# Side-chain substitutions in a minibinder against an Odoribacter TlpA family protein

A site built largely from loops poses an awkward chemical problem, because a binder must accommodate exposed backbone, aromatic rings and charges of both signs within a small area. The target here, a TlpA disulfide reductase family protein from Odoribacter, presented such a site to an 86-residue helical minibinder. Nothing was assayed, and all structures and effects on binding were model predictions.

Target sequence: MAAQAPDFTLPTPDGGQVSLYSVKGKLKIIDFWASWCGPCRMENPNMVKLYDDFKDKGLAVISVSLDERKAAWTQAIQKDGMPWVHVSDLKGWKSEVVKLYNVDSVPCILVLDENNRILAKNIRAEKLRAFVEERLGK

Starting binder: QSFWSMSDDERFELFEKALSLLNRSGEMPRKKAEKLKKAFDKAIETESEKDYEEFISLLEKMAEDYGFSDSFLAKFIEKMRSLRNQ

Folding the sequences together gives this model.
Amino acid sequence: MAAQAPDFTLPTPDGGQVSLYSVKGKLKIIDFWASWCGPCRMENPNMVKLYDDFKDKGLAVISVSLDERKAAWTQAIQKDGMPWVHVSDLKGWKSEVVKLYNVDSVPCILVLDENNRILAKNIRAEKLRAFVEERLGK
Amino acid sequence: QSFWSMSDDERFELFEKALSLLNRSGEMPRKKAEKLKKAFDKAIETESEKDYEEFISLLEKMAEDYGFSDSFLAKFIEKMRSLRNQ
Repeated sequence: MAAQAPDFTLPTPDGGQVSLYSVKGKLKIIDFWASWCGPCRMENPNMVKLYDDFKDKGLAVISVSLDERKAAWTQAIQKDGMPWVHVSDLKGWKSEVVKLYNVDSVPCILVLDENNRILAKNIRAEKLRAFVEERLGK
Repeated sequence: QSFWSMSDDERFELFEKALSLLNRSGEMPRKKAEKLKKAFDKAIETESEKDYEEFISLLEKMAEDYGFSDSFLAKFIEKMRSLRNQ
């Protein structure tokens, strides 16, 4: 049985609260990143294209930022054009989600099914796209 | 402007730039990021030139370990040292 991803609830840029389990999709991606993380920023365009191609086919994305400054976080979202759900408690590596998910480095992603079971960790770029295509169709 | 006259936001922006320069490729390990942050926070807390230089020396050591392109990171480290002296 695939392990269950634990739920979490964190603030959005607008001050709302969003939980992982409230984000619905046939496949869900949790993306741990930060505005200062160069490799994260280099991968963001790939995620934008993937999301655009599959958002209407059941793909959901929730990005969790390890930024500690709101301005850096929100400016990076805007600059990289990431229109999906974004959350952060702005506590960096002291965030409880870091401990909850044992996040040892960024970038870090997980792919979940609709019941929040973990299907894959840390697949990126063409492997991530192939994984999504296999499950949601091309 | 000296490092000591900067606001907390300005100082943290410098710290984020240091992380960005170190993390130009590959993953940034949590333990290295936390070690660098701890040294940075200590320099701020103590307001000590010694602790500030220890932070810069740690940054320089990590940069060497990453096999950095020396132009951008070397210039940043030089700037950080000049901010101590003002």

In each round, substitutions were made in the best binder so far, called the baseline, and the variant was compared with it.

## Round 1: F12D + R24S + E27G

Phe12, in the binder's first helix, lay against target Glu68 and Arg69. In the following loop, Arg24 grazed target Pro39 and Met42, while Glu27 hydrogen-bonded to target Ser105 and paired with Arg124.

In the presence of F12D + R24S + E27G, predicted binding appeared diminished. The variant could not be placed reliably. Removing both an aromatic surface and a polar anchor may have been responsible, but the effects were inseparable.

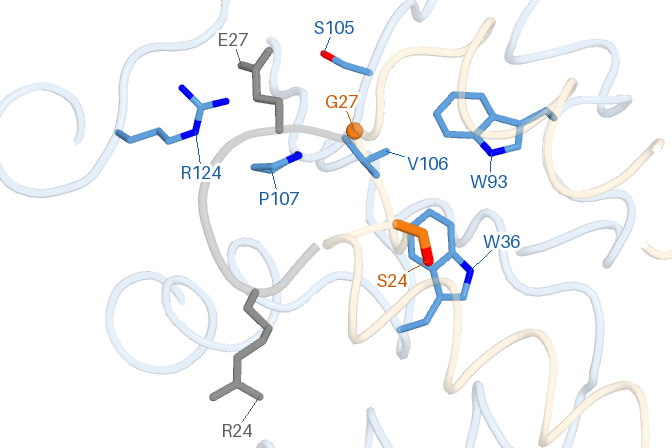
E27G and R24S overlaid on the earlier pose near target Ser105 and Arg124, with old side chains gray, new ones orange and target residues blue. In every panel, a dashed line is a polar contact in that particular model; the text follows the consensus of the predictions, so the two can differ.

## Round 2: L19A + R24P

Binder Leu19, in the first helix, rested on target Trp36, whereas Arg24 was peripheral.

Variant L19A + R24P, scored against the target, showed a loss in predicted affinity. Its binding mode was uncertain. Alanine would cover less of the indole ring, and proline could strain the loop, so either might have contributed.

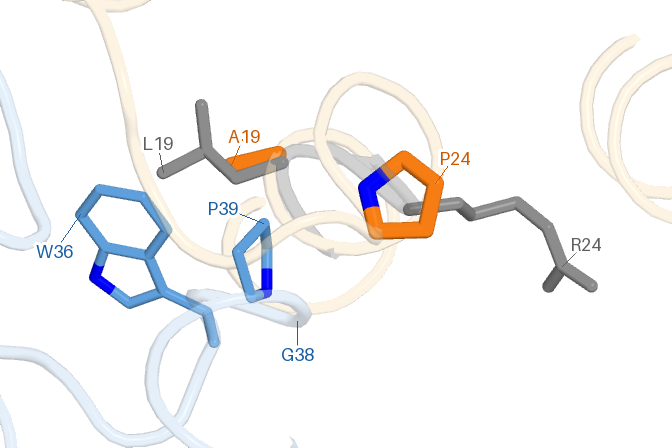
L19A and R24P overlaid on the earlier pose, with target Trp36, Gly38 and Pro39.

## Round 3: R24W + E34D

Binder Arg24 made only glancing contacts, while Glu34, in the second helix, leaned on target Trp93.

In our computational screen, R24W + E34D was predicted to weaken binding. No dependable complex emerged, leaving it unclear whether the bulkier loop residue or the shorter acid was at fault.

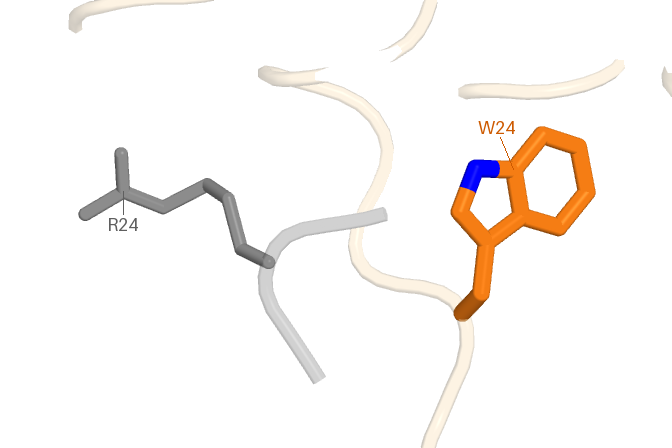
R24W overlaid on the earlier pose, with no target residue near enough to draw.

## Round 4: F12V

The ring of binder Phe12 covered part of target Glu68 and Arg69.

The F12V mutant was expected to bind about as avidly as the baseline, which was retained. The result hinted that an aromatic ring was dispensable here, although the variant's position on the target was uncertain.

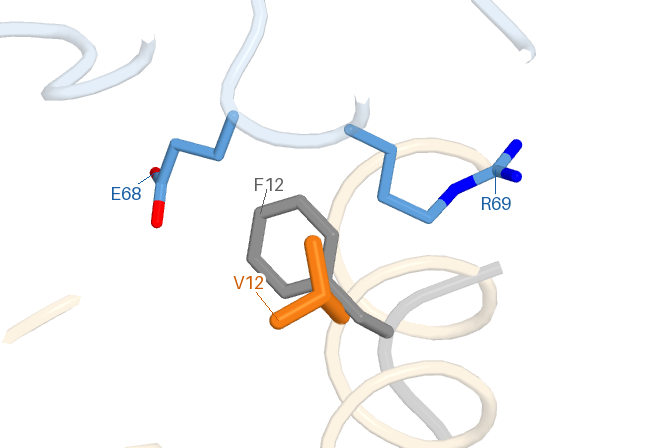
F12V beside target Glu68 and Arg69.

## Round 5: S20V

Binder Ser20, in the first helix, sat against target Trp36.

The S20V variant's predicted binding underperformed the baseline, and its pose was unresolved. Valine branches close to the backbone and is a modest helix former, so it may have fitted poorly between helix and indole.

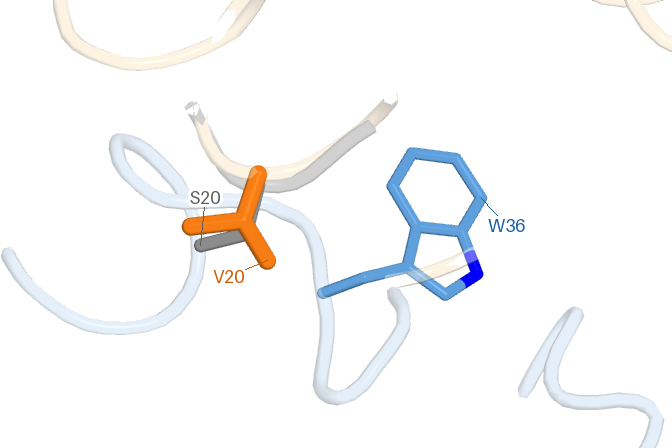
S20V beside target Trp36.

## Round 6: S20A + N23S

Binder Ser20 touched target Trp36. One turn along, Asn23 lay on target Pro39 and formed a backbone-to-backbone hydrogen bond with Gly38.

With S20A + N23S made in the binder, the predicted outcome was a large improvement, and this became the baseline. Ala20 remained against Trp36, while Ser23 hydrogen-bonded to the Gly38 backbone and still met Pro39. Binder Glu27 lost its packing against target Ser105. Alanine's helix preference and serine's compact hydroxyl plausibly suited this close approach, but neither could be credited alone.

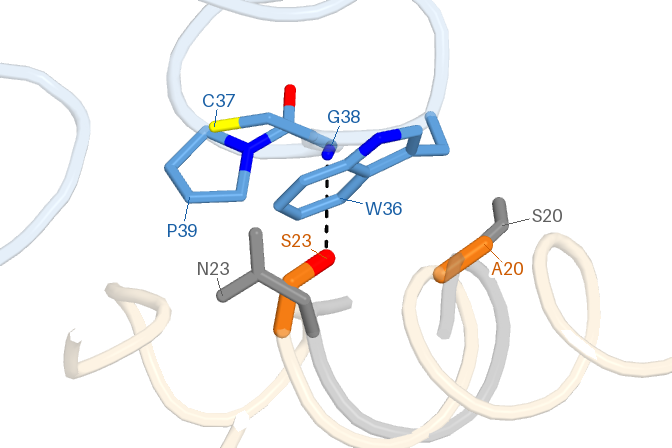
N23S and S20A against target Trp36, Cys37, Gly38 and Pro39.

## Round 7: F12M + A20R + R30Q

Binder Phe12 contacted target Glu68 and Arg69, and Ala20 contacted Trp36. Arg30, in the second helix, lay across target Trp93, Val98 and Asp104, bonding to the last through the backbone.

In the presence of F12M + A20R + R30Q, modelled binding appeared diminished. Met12 preserved its predecessor's contacts, but Arg20 left Trp36 and approached target Arg41. Gln30 kept the backbone bond yet lost Val98. Charge repulsion and reduced packing were both plausible costs.

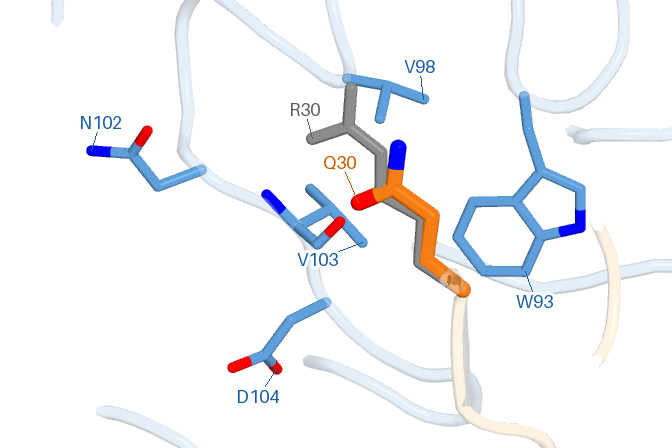
R30Q among target Trp93, Val98, Asn102, Val103 and Asp104.

## Round 8: K37R

Binder Lys37, in the second helix, formed a salt bridge with target Glu68.

Variant K37R, scored against the target, showed a gain in predicted affinity and became the baseline. Arg37 kept the same partner. Its longer reach and planar guanidinium group may have engaged the carboxylate better, though the contacts themselves revealed no difference.

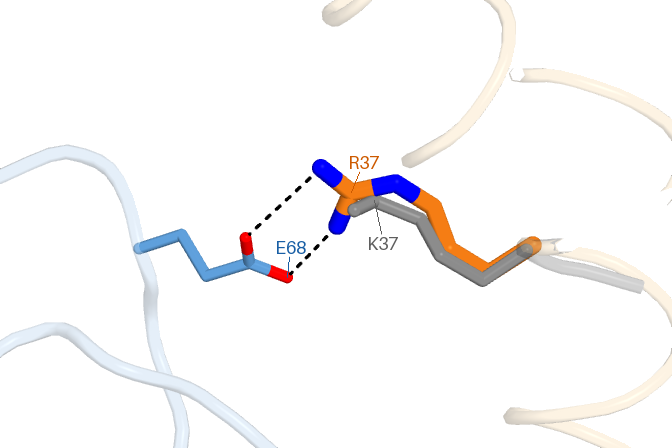
K37R beside target Glu68.

## Round 9: E34D

The side chain of binder Glu34 rested against target Trp93.

In our computational screen, E34D was predicted to weaken binding. Asp34 scarcely reached the ring. With charge unchanged, the likely causes were the missing methylene and aspartate's lower helix propensity.

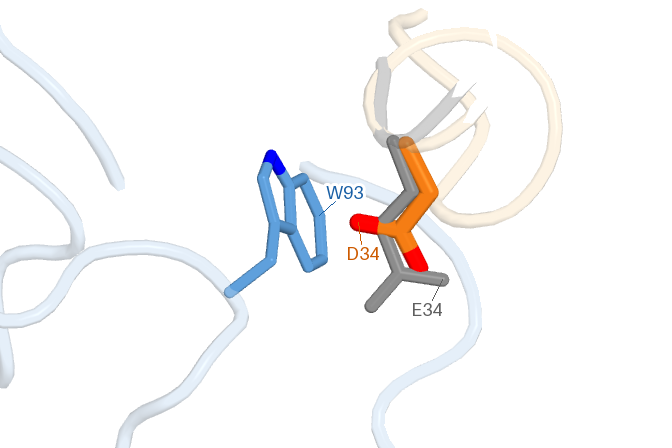
E34D beside target Trp93.

## Round 10: F12I + A33G + E49S

Binder Phe12 adjoined target Glu68 and Arg69, and Ala33, in the second helix, touched Trp93. Glu49, in the third helix, had no persistent partner on the target.

The F12I + A33G + E49S mutant was expected to bind less avidly than the baseline. Ile12 kept both contacts and Ser49 made none, but Gly33 almost lost Trp93. Binder Glu13 and Glu16 also gave up salt bridges to Arg69. New hydrogen bonds, from binder Glu16 and Ser23 to the target backbone, apparently did not compensate.

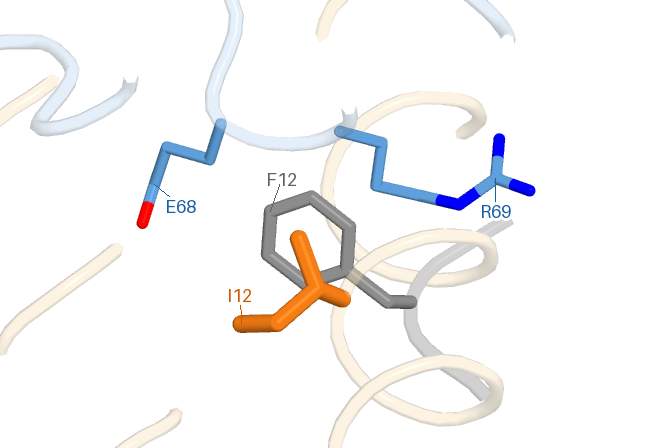
F12I beside target Glu68 and Arg69.

## Round 11: E27Q + R30Y + R37F

Binder Glu27 hydrogen-bonded to target Ser105, Arg30 spanned target Trp93, Val98 and Asp104, and Arg37 paired with target Glu68.

The E27Q + R30Y + R37F variant's predicted binding fell far short of the baseline. No trustworthy pose was obtained. Phenylalanine could not maintain the salt bridge, but with three charged contact residues neutralized together, the cause remained ambiguous.

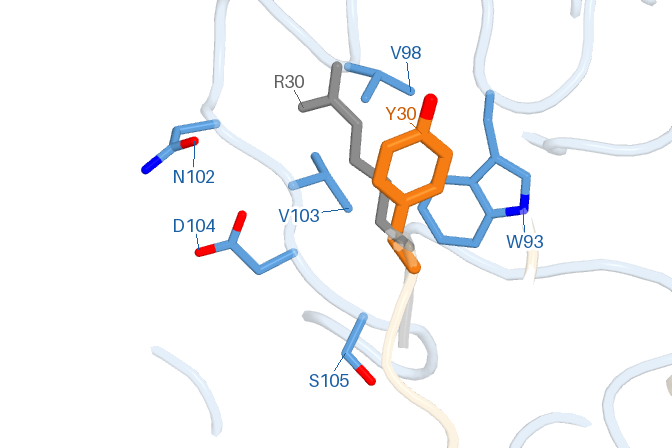
R30Y overlaid on the earlier pose, near target Trp93, Val98 and Asp104.

## Round 12: A20S + P29M + E49D

Binder Ala20 sat on target Trp36, the loop residue Pro29 brushed target Asp104 and Ser105, and Glu49 made no lasting contact.

When A20S + P29M + E49D was introduced, the computed outcome was a steep decline. Ser20 still touched Trp36, binder Met29 and Glu27 now lay against Ser105, and Asp49 stayed clear of the target. Binder Ser23 lost target Pro39. Giving up alanine's helix stabilization or proline's rigidity may have outweighed the added packing.

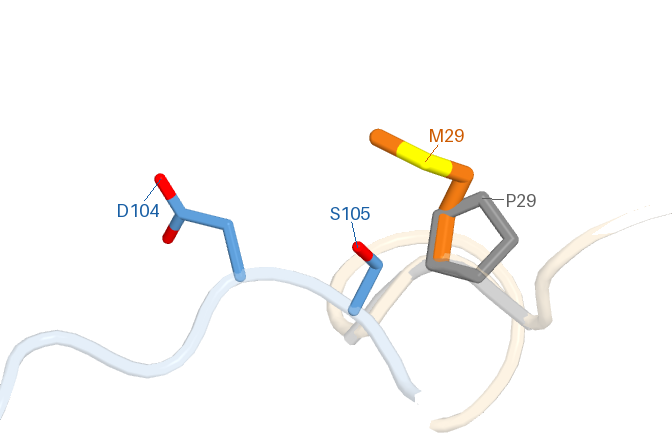
P29M beside target Asp104 and Ser105.

## Round 13: A33G

The methyl group of binder Ala33 lay against target Trp93.

In the presence of A33G, predicted binding appeared greatly diminished. Gly33 hardly met the ring. Elsewhere, binder Glu13 lost its salt bridge to target Arg69 and Ser23 lost target Pro39, although Glu27 regained packing on target Ser105. Glycine probably both left a gap and loosened the helix. It may also have contributed to the milder decline in round 10.

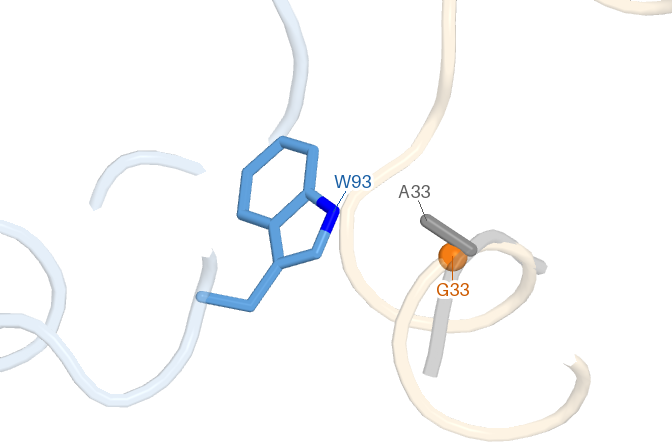
A33G beside target Trp93.

## Round 14: F55A

Binder Phe55, in the third helix, had no sustained contact with the target.

Variant F55A, scored against the target, showed a large loss in predicted affinity. Ala55 made no contact either, so the interface offered no explanation. The ring may have supported the binder's core and thereby positioned the contacting helices.

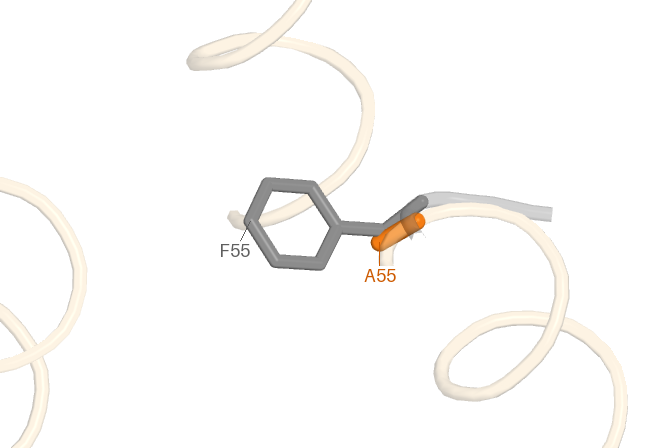
F55A, with no target residue close enough to draw.

## Round 15: E13K + R37M

Binder Glu13, in the first helix, formed a salt bridge with target Arg69, as Arg37 did with target Glu68.

In our computational screen, E13K + R37M was predicted to weaken binding severely. Lys13 placed a positive charge against Arg69, and Met37 lay on target Lys94 instead of pairing with Glu68. Binder Glu16 also lost its packing on target Trp36. Removing two ion pairs while adding a repulsion was the likely cause.

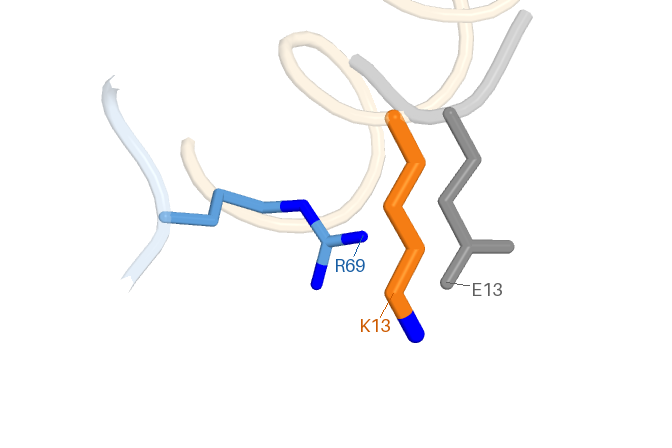
E13K beside target Arg69.

## Round 16: D8S + F12I + G26E

Binder Asp8, in the first helix, had no steady partner on the target. Phe12 lay on target Glu68 and Arg69, and Gly26, in the loop, skimmed target Pro39 and Pro107.

The D8S + F12I + G26E mutant was expected to bind more avidly and became the baseline. Ile12 preserved the packing, Ser8 made no contact, and Glu26 only grazed Pro39. Binder Glu16 gained a hydrogen bond to the Glu68 backbone, and Ser23 switched its backbone partner from target Gly38 to Trp36, while Glu13 and Glu16 lost their salt bridges to Arg69. Similar shifts had accompanied F12I in round 10, so these contacts alone did not explain the gain.

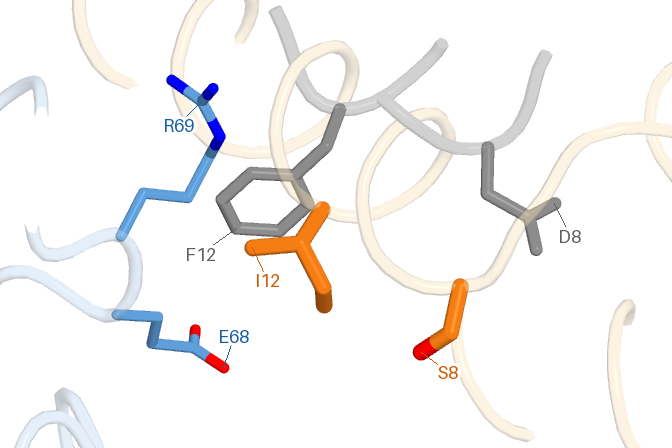
F12I and D8S with target Glu68 and Arg69.

## Round 17: A20F + E26W + E27A

Binder Ala20 contacted target Trp36, Glu26 lightly touched target Pro39, and Glu27 hydrogen-bonded to target Ser105.

The A20F + E26W + E27A variant's modelled binding greatly underperformed the baseline. Phe20 still met Trp36, Trp26 remained peripheral, and Ala27 lost the hydrogen bond. The aromatic rings found no new partners, and crowding at position 20 may have compounded the polar loss.

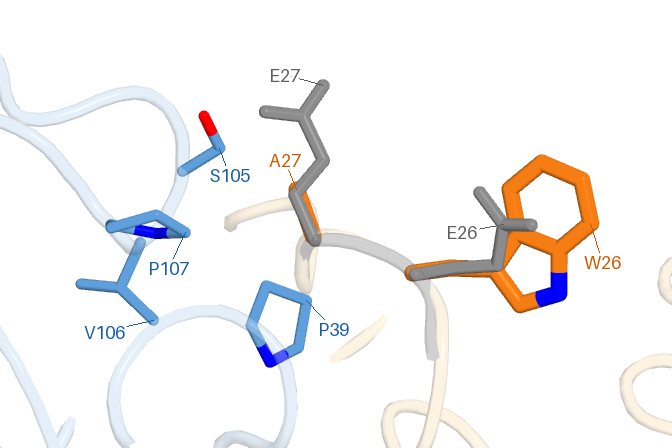
E27A and E26W near target Pro39, Ser105, Val106 and Pro107.

## Round 18: A20V + E34M

Binder Ala20 rested on target Trp36, while Glu34 by now only skirted target Trp93.

After the change to A20V + E34M, the predicted outcome was a large decline. The complex could not be modelled with confidence. The result echoed the penalty for valine in round 5, although methionine's share was unknown.

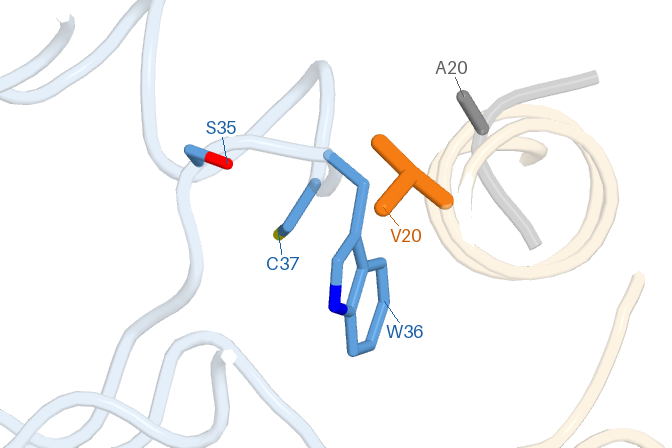
A20V overlaid on the earlier pose, with target Ser35, Trp36 and Cys37.

## Round 19: E13D + R24Y + R37H

Binder Glu13 lay against target Arg69, Arg24 brushed target Gly38 and Pro39, and Arg37 paired with target Glu68 near Lys94.

In the presence of E13D + R24Y + R37H, computed binding appeared greatly diminished. Asp13 paired with target Lys79, Tyr24 met target Met42, and His37 moved to target Trp36. Binder Asp9 lost its salt bridge to Arg69, and Arg30 lost target Val98. These exchanges suggested a shifted pose, perhaps because the shorter, largely neutral histidine could not hold Glu68.

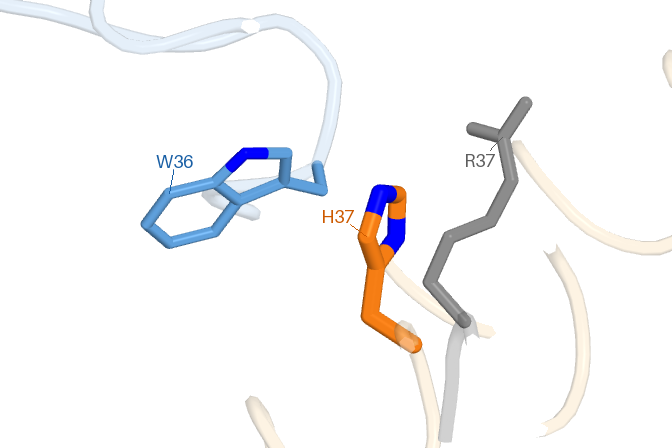
R37H beside target Trp36, with the old binder overlaid on the new pose.

## The final design

The best design overall came from round 16 and carried D8S + F12I + S20A + N23S + G26E + K37R. It was predicted to bind far better than the starting binder, through a confidently modelled interface.

Final binder: QSFWSMSSDERIELFEKALALLSRSEEMPRKKAEKLRKAFDKAIETESEKDYEEFISLLEKMAEDYGFSDSFLAKFIEKMRSLRNQ

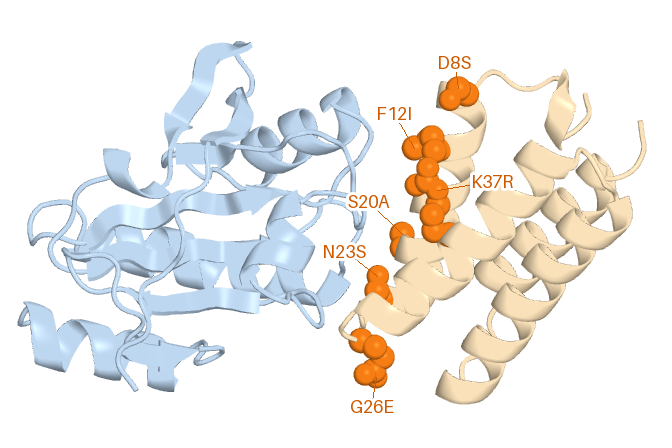
The final complex, with the target pale blue, the binder pale orange and side chains that differ from the start as orange spheres.

## What the target asks of a binder

The predictions favored close packing around two target tryptophans. Trp36 was covered by binder Glu16, Leu19, Ala20 and Met28, with alanine at 20 and serine at 23 preferred as a pair. Trp93 was met by the methyl group of binder Ala33 and the long side chain of Arg30. Hydrogen bonds joined binder Ser23 to the backbone of target Trp36 and Gly38, Glu27 to target Ser105, and the backbones of Met28 and Arg30 to those of target Val106 and Asp104.

At the charged edge, the models favored arginine at binder position 37 opposite target Glu68, and acids at 9 and 13 near target Arg69. Binder Asp41 paired with target Lys94, although it was never varied. Position 12 accommodated a nonpolar side chain without apparently needing a ring.

Single substitutions argued against valine at 20, glycine at 33, aspartate at 34 and truncation of Phe55. Combined substitutions argued, less decisively, against bulk at 20, a positive charge at 13, and removal of either the acid at 27 or the charge at 37.